# Substitutions in a minibinder against a carboxymuconolactone decarboxylase-like protein

The target was a carboxymuconolactone decarboxylase-like domain-containing protein from Euryarchaeota.

Target sequence: MGKELPEFLEVLKEKDPEFLEVLKEKDPEYAENILENYEKRFSDGALSAKTKTLIALALDAGNGDVEGVKALTKRAKELGATEDELLEVVEVVEGTCSFQGLATAIEALD

Starting binder sequence: SREEVFRDSPGMSDERIRRIAGKLAKLVEDGRANESLFEHAALLVEWQIESGAEPSPEMRRLARAVRRRLQ

A model of the two together, with the target as the first chain:
């Protein structure tokens, strides 16, 4: 591939540092397809990139993925997410998930 | 039980619990914790008391914030 790394690649690296390296070693063409699909999923469409990032943040919180929450919070802020918007994500996770979901989602707040 | 889950889960280190307590305390102090978040904050304080461990400064801050709101 020789192209510039996708913006979402940094989020993926923070969630699973070895993910890309294992895929590239085993099947580099499949790895490139995976990365392109991630980038398309989180690009502006019917939902903005910010909204999609906040959705993924909430899903990672519900799964107890603290590193995913931290990475997606950083990305969401780069896309203009405010502290109040992040608080609302925490409220949604708290209302729909277990206490572990709340404990993970709150990592998104300062 | 809730207590066992908090202590034995990977990522529920003492440092993480202190961070969570500090963030919840800030929300409660600022009047930004809705009733459901406040109830969870109060449960965390109760868990701390039941554990018998000495509370961190962040946990003491949370406990004060919870008490003040209950007045």
């Amino acid at each position: 591939m020789g192209k510039e790394l996708p913006e979402f690649l940094e989020v993926l690296k923070e969630k699973d540092p070895e993910f890309l390296e294992v895929l590239k070693e085993k099947d580099p063409e499949y790895a490139e397809n995976i990365l392109e699909n991630y980038e398309k999923r989180f690009s502006d469409g019917a939902l903005s990139a910010k909204t999609k990032t906040l959705i993924a943040l909430a899903l990672d919180a519900g799964n107890g993925d603290v590193e995913g929450v931290k990475a997606l919070t950083k990305r969401a802020k780069e896309l203009g997410a405010t502290e109040d918007e992040l608080l609302e994500v925490v409220e949604v996770v708290e209302g729909t998930c277990s206490f572990q979901g709340l404990a993970t989602a709150i990592e998104a707040l300062d | 039980s809730r207590e066992e889950v908090f202590r034995d889960s990977p990522g529920m280190s003492d440092e993480r619990i202190r961070r969570i307590a500090g963030k919840l305390a800030k929300l409660v102090e600022d009047g930004r914790a809705n009733e459901s978040l406040f109830e969870h904050a109060a449960l965390l304080v109760e868990w701390q008391i039941e554990s018998g461990a000495e509370p961190s400064p962040e946990m003491r801050r949370l406990a004060r914030a919870v008490r003040r709101r209950l007045q």

All structures and binding outcomes described here were computed, not measured.

## Asparagine 34 to histidine

The first mutant changed asparagine 34 to histidine in a binder loop, where Asn34 only grazed the target's Glu91. With this substitution, the modelled complex seemed more loosely bound, and the starting design remained the incumbent, the best design so far.

His34 made the same marginal contact, while the binder's Leu37 stopped resting against the target's Glu94. The bulkier ring may have disturbed nearby packing while adding nothing of its own.

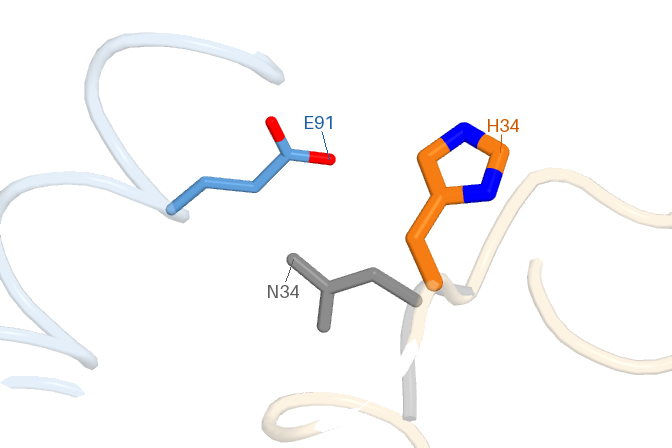
Asparagine 34 to histidine beside the target's Glu91, with the old side chain in gray, the new one in orange and the target in blue. Each close-up shows one of several predicted models, with close polar atoms joined by dashes; a bond that most other predictions lack is treated as absent in the text.

## Arginine 32 to glutamate and leucine 37 to methionine

This mutant paired arginine 32 to glutamate, in the loop, with leucine 37 to methionine, in helix 3. Arg32 had formed a salt bridge with the target's Asp84 and leaned on its Leu87, while Leu37 lay against the target's Glu94 and Leu102. The mutant showed far poorer predicted binding and was dropped.

It could not be placed reliably on the target, so its contacts were unknown. Glutamate would probably repel Asp84, but the methionine may also have contributed.

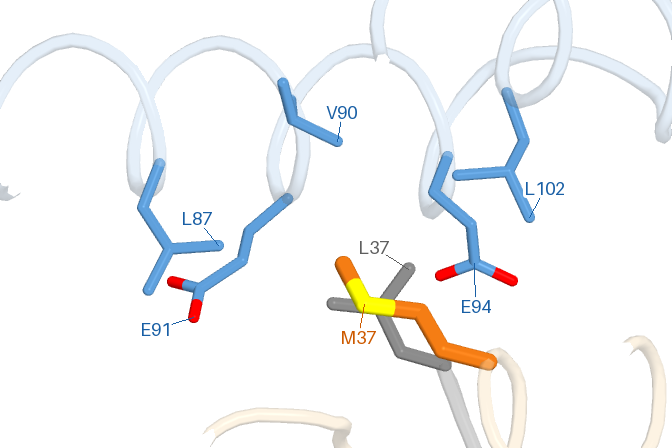
Leucine 37 to methionine among the target's Leu87, Val90, Glu91, Glu94 and Leu102.

## Arginine 19 to tyrosine

In binder helix 2, arginine 19 to tyrosine replaced a residue that formed a salt bridge with the target's Glu107 but also sat near the positive charge of its Lys70. Predicted affinity fell, and the incumbent stayed.

Tyr19 lay against Glu107 and hydrogen-bonded to it. The binder's Lys23 gained a hydrogen bond to the backbone of target Asp110, while binder Arg16 lost one to target Thr104. The salt bridge was probably worth more than any relief from repulsion by Lys70.

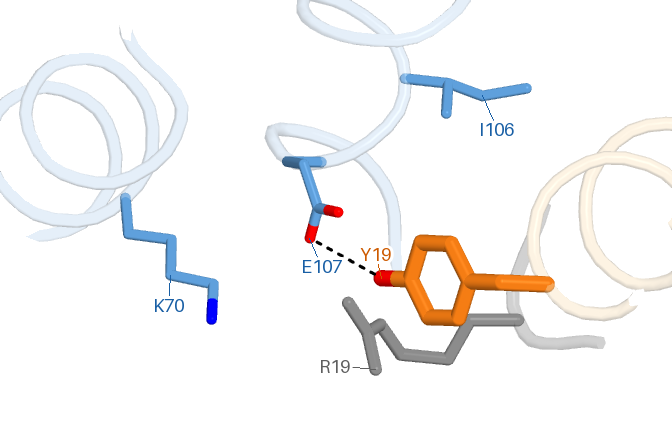
Arginine 19 to tyrosine near the target's Lys70, Ile106 and Glu107.

## Arginine 19 to asparagine and lysine 23 to methionine

Arginine 19 to asparagine came with lysine 23 to methionine, a turn further along helix 2. Arg19 had paired with the target's Glu107, and Lys23 had rested on its Ile106 and hydrogen-bonded to the backbone of its Leu109. The computed change in binding was a large decrease, and neither substitution was kept.

No dependable bound structure emerged. Asparagine cannot form a salt bridge and methionine lacks lysine's hydrogen-bond donor, so either loss could have mattered.

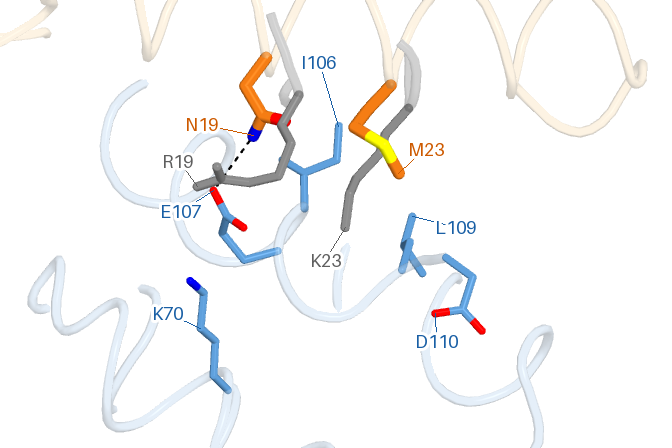
Arginine 19 to asparagine and lysine 23 to methionine near the target's Lys70, Ile106, Glu107, Leu109 and Asp110.

## Arginine 16 to lysine and lysine 26 to alanine

Also in helix 2, arginine 16 to lysine was combined with lysine 26 to alanine. Arg16 had a hydrogen bond to the target's Thr104 and a salt bridge with its Glu107, whereas Lys26 merely brushed its Asp110. This form was predicted to grip the target less tightly and was set aside.

Lys16 only skimmed the target's Val66, Gln100, Ala103 and Thr104, and Ala26 made no lasting contact. Lysine kept arginine's charge but perhaps lacked its reach, although the loss of Lys26 could also have been responsible.

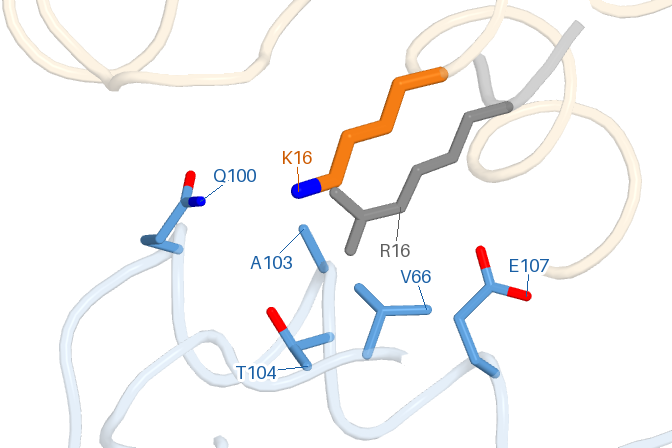
Arginine 16 to lysine near the target's Val66, Gln100, Ala103, Thr104 and Glu107.

## Leucine 27 to methionine

Leucine 27 to methionine altered a helix 2 residue nestled against the target's Leu87 and Leu109. Set against the incumbent, the mutant was predicted to be a much weaker binder, so Leu27 stayed.

Its position on the target was too uncertain to assign contacts. Both side chains are hydrophobic, which suggested that leucine's compact, branched shape mattered here.

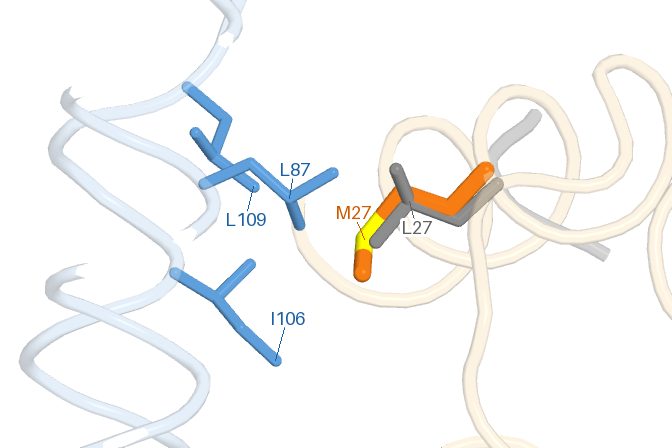
Leucine 27 to methionine beside the target's Leu87, Ile106 and Leu109.

## Asparagine 34 to serine

Asparagine 34 to serine shortened the loop residue that lightly touched the target's Glu91. With serine there, the modelled complex seemed less firmly bound, and the incumbent held.

Ser34 grazed the target's Glu91 and Glu94, and binder Leu37 gained a backbone hydrogen bond with Glu94. These contacts did not explain the decline. Since both a larger and a smaller residue fared worse, asparagine may have supported the loop's shape.

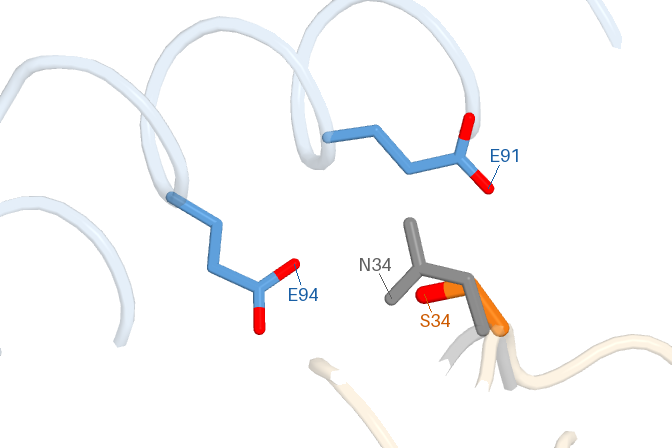
Asparagine 34 to serine near the target's Glu91 and Glu94.

## Leucine 27 to tyrosine

Leucine 27 to tyrosine put an aromatic ring where helix 2 met the target's Leu87 and Leu109. The mutant showed much poorer computed binding and was discarded.

The prediction gave no trustworthy arrangement of the two chains. Together with the methionine result, this suggested a closely fitted hydrophobic site that accommodated neither a flexible chain nor a large ring with a polar tip.

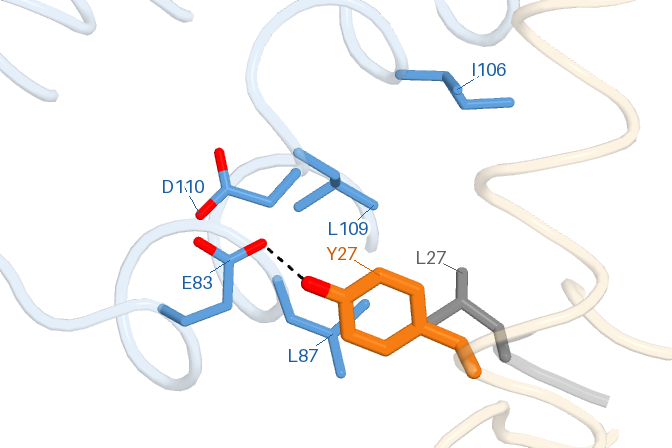
Leucine 27 to tyrosine among the target's Glu83, Leu87, Ile106, Leu109 and Asp110.

## Arginine 16 to leucine and leucine 24 to isoleucine

This helix 2 mutant joined arginine 16 to leucine with leucine 24 to isoleucine. Arg16 had engaged the target's Thr104 and Glu107, and Leu24 had sat against its Ile106. Predicted affinity dropped sharply, and both substitutions were left behind.

No reliable complex was available to inspect. Leucine could not reproduce arginine's polar bonds, and isoleucine's branch near the backbone may have fitted the helix poorly, but the effects could not be separated.

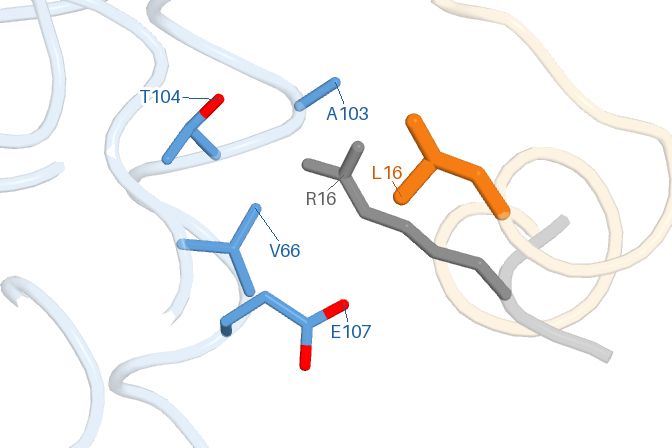
Arginine 16 to leucine near the target's Val66, Ala103, Thr104 and Glu107.

## Serine 36 to asparagine

In helix 3, serine 36 to asparagine replaced a hydrogen-bond partner of the target's Glu94. There was essentially no change in computed binding, so the incumbent was retained.

Asn36 lay against Glu94 without the hydrogen bond, and binder Lys23 gained contact with target Glu107. The bond was apparently dispensable, or the new packing offset its loss.

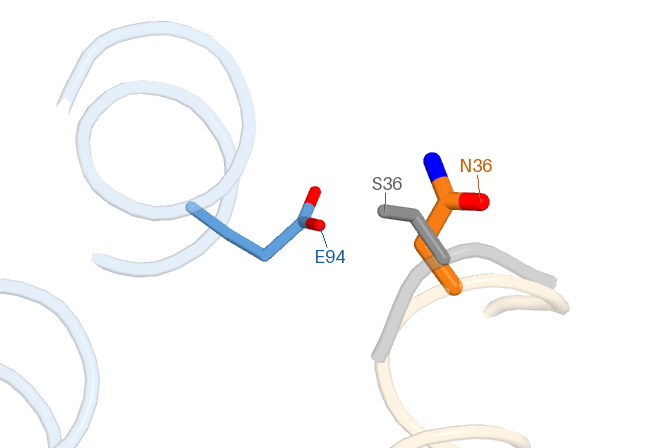
Serine 36 to asparagine beside the target's Glu94.

## Leucine 24 to phenylalanine

Leucine 24 to phenylalanine enlarged a helix 2 side chain that rested on the target's Ile106. This form was predicted to grip the target more tightly and became the incumbent.

Phe24 kept Ile106 and also reached the target's Leu102. Binder Lys26 settled against target Asp110, while binder Ser36 lost its hydrogen bond to target Glu94. The ring probably helped by covering hydrophobic surface beyond leucine's reach.

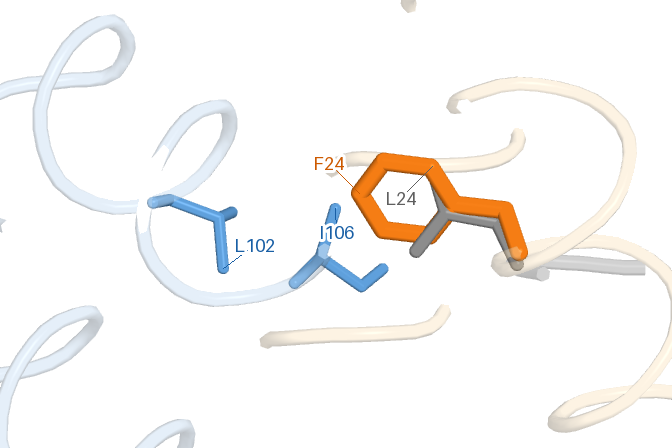
Leucine 24 to phenylalanine beside the target's Leu102 and Ile106.

## Arginine 16 to glutamine and histidine 40 to asparagine

The Phe24 incumbent received arginine 16 to glutamine in helix 2 and histidine 40 to asparagine in helix 3. Arg16 had bonded to the target's Thr104 and Glu107. His40 had touched the target's Glu94, Phe99 and Leu102, with a hydrogen bond to Glu94. Against the incumbent, the mutant was a stronger predicted binder, and both substitutions were carried forward.

Gln16 only brushed the target, while Asn40 preserved the hydrogen bond and the contacts with Phe99 and Leu102. Binder Lys23 gained packing against target Leu109. The smaller Asn40 may have let the surfaces settle together, but neither substitution was tested alone. Arg16's bonds were evidently not essential in this setting.

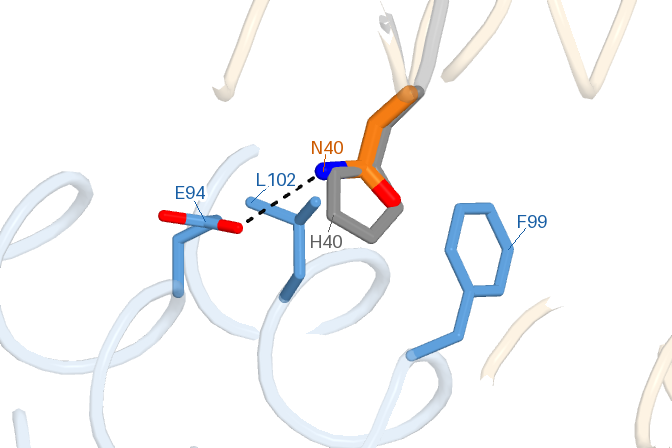
Histidine 40 to asparagine near the target's Glu94, Phe99 and Leu102.

## Proline 10 to alanine

Proline 10 to alanine changed a helix 1 residue with no persistent target contact. Predicted affinity rose, making this mutant the incumbent.

Ala10 also stayed clear of the target. However, binder Asp8 gained hydrogen bonds to the backbone of target Phe99 and Gln100 and came to rest on Phe99, which binder Phe6 no longer touched. Proline restricts the backbone and lacks an amide hydrogen, so removing it may have let helix 1 adopt a more useful position.

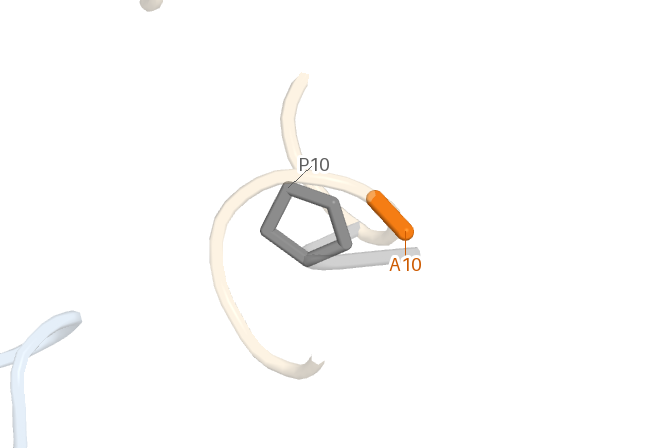
Proline 10 to alanine, with no target residue close enough to be drawn.

## Asparagine 40 to lysine

Asparagine 40 to lysine introduced a positive charge where helix 3 hydrogen-bonded to the target's Glu94 and touched its Phe99 and Leu102. Computed binding showed no appreciable change, and Asn40 stayed.

Lys40 formed a salt bridge with Glu94 and kept the hydrophobic contacts. Binder Glu4 met target Ser98 and binder Ser36 regained its bond to Glu94, but binder Ile20 lost contact with target Phe99 and Glu107. The gains and losses may have cancelled.

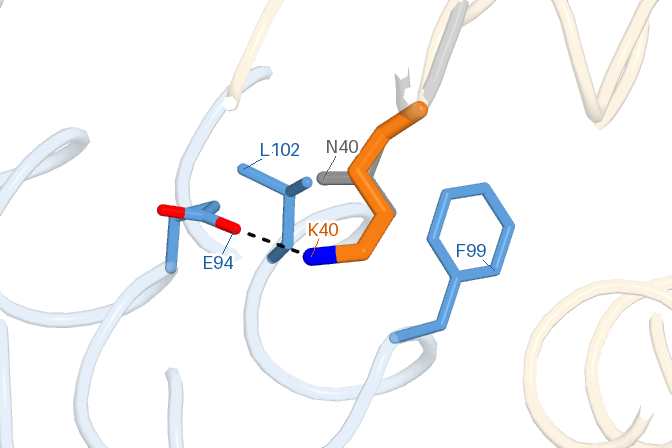
Asparagine 40 to lysine near the target's Glu94, Phe99 and Leu102.

## Aspartate 8 to asparagine and phenylalanine 24 to leucine

This mutant combined aspartate 8 to asparagine in helix 1 with phenylalanine 24 to leucine in helix 2. Asp8 had lain against the target's Phe99 and Gln100 and bonded to their backbone, while Phe24 by now spanned its Phe99, Leu102 and Ile106. This form was expected to hold the target less tightly and was not adopted.

Asn8 kept the packing without the hydrogen bonds, and Leu24 reached only Ile106. Binder Met12 and Ile20 also lost contacts, despite new hydrogen bonds from binder Glu4 and Ser36. The earlier single substitution at position 24 pointed to the missing ring as a likely cause, though Asn8 may have contributed.

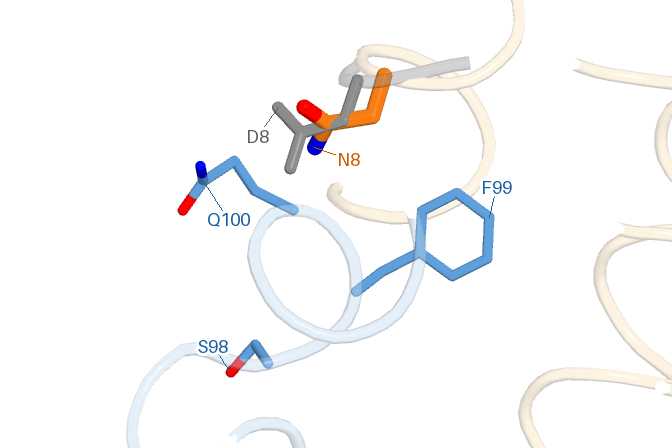
Aspartate 8 to asparagine near the target's Ser98, Phe99 and Gln100.

## Aspartate 8 to serine

Aspartate 8 to serine changed only the helix 1 residue bonded to the backbone of target Phe99 and Gln100. The mutant was predicted to be about equivalent to the incumbent, which kept its place.

Ser8 retained only packing against Phe99. Binder Met12 lost Gln100 and binder Leu44 lost Phe99, but binder Glu4 now touched target Ser98 and Phe99 and hydrogen-bonded to the latter's backbone. This neighbouring carboxylate may have taken over part of aspartate's role.

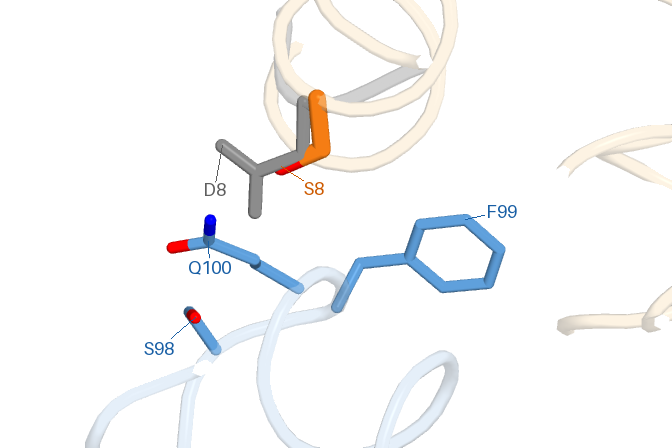
Aspartate 8 to serine near the target's Ser98, Phe99 and Gln100.

## Valine 66 to isoleucine

Valine 66 to isoleucine lay in the binder's helix 4, where valine made no stable contact with the target. With isoleucine, the modelled complex seemed about as tightly bound, and the incumbent stood.

Ile66 likewise did not engage the target, so its extra carbon probably had little influence on the interface.

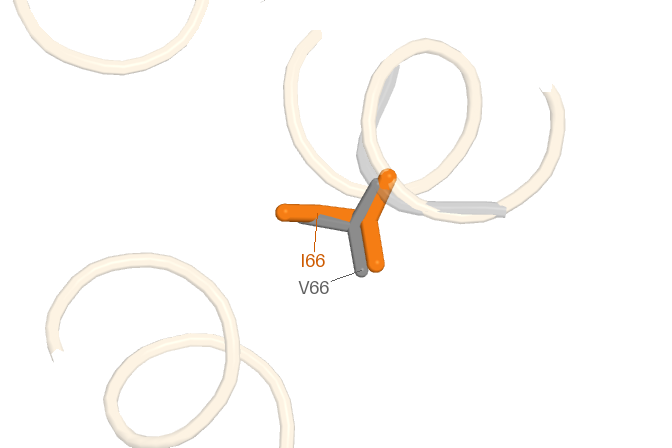
Valine 66 to isoleucine in the binder, with no target residue near enough to be drawn.

## The final design and what the target favored

The best design carried proline 10 to alanine, arginine 16 to glutamine, leucine 24 to phenylalanine and histidine 40 to asparagine. It was predicted to bind far better than the start, with a confidently modelled interface.

Final binder sequence: SREEVFRDSAGMSDEQIRRIAGKFAKLVEDGRANESLFENAALLVEWQIESGAEPSPEMRRLARAVRRRLQ

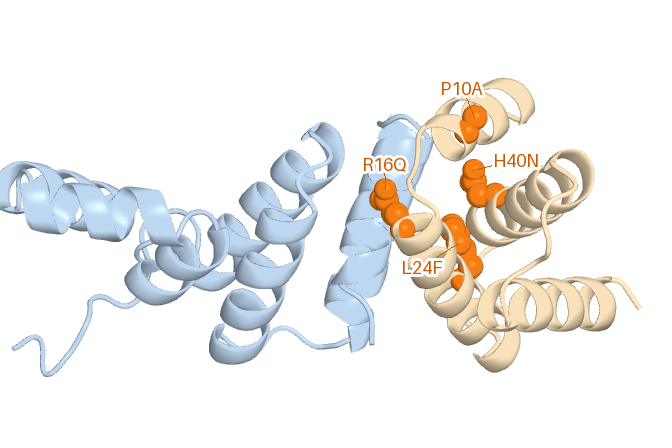
The whole final complex, with the target in pale blue, the binder in pale orange and the side chains that differ from the start as orange spheres.

The predictions favored well-fitted hydrophobic coverage of the target's Leu87, Phe99, Leu102, Ala103, Ile106 and Leu109. On the binder, the clearest preferences were phenylalanine at 24 and leucine at 27, with Val5, Met12, Ile20, Leu37 and Leu44 completing the surface. Alanine was preferred to proline at 10, probably through its effect on helix 1.

Around that surface, the favored design paired binder Arg19 with target Glu107, binder Arg32 with target Asp84, and binder Lys23 with the backbone of target Leu109, although only Arg19 was tested alone. Binder position 40 accepted asparagine or lysine opposite target Glu94, position 8 accepted aspartate or serine, and position 36 accepted serine or asparagine. Glutamine at 16 was favored in company with Asn40.

The predictions argued against methionine or tyrosine at binder position 27, histidine or serine at 34, and removing the positive charge at 19. More tentatively, they also argued against losing the charges at 23 and 32.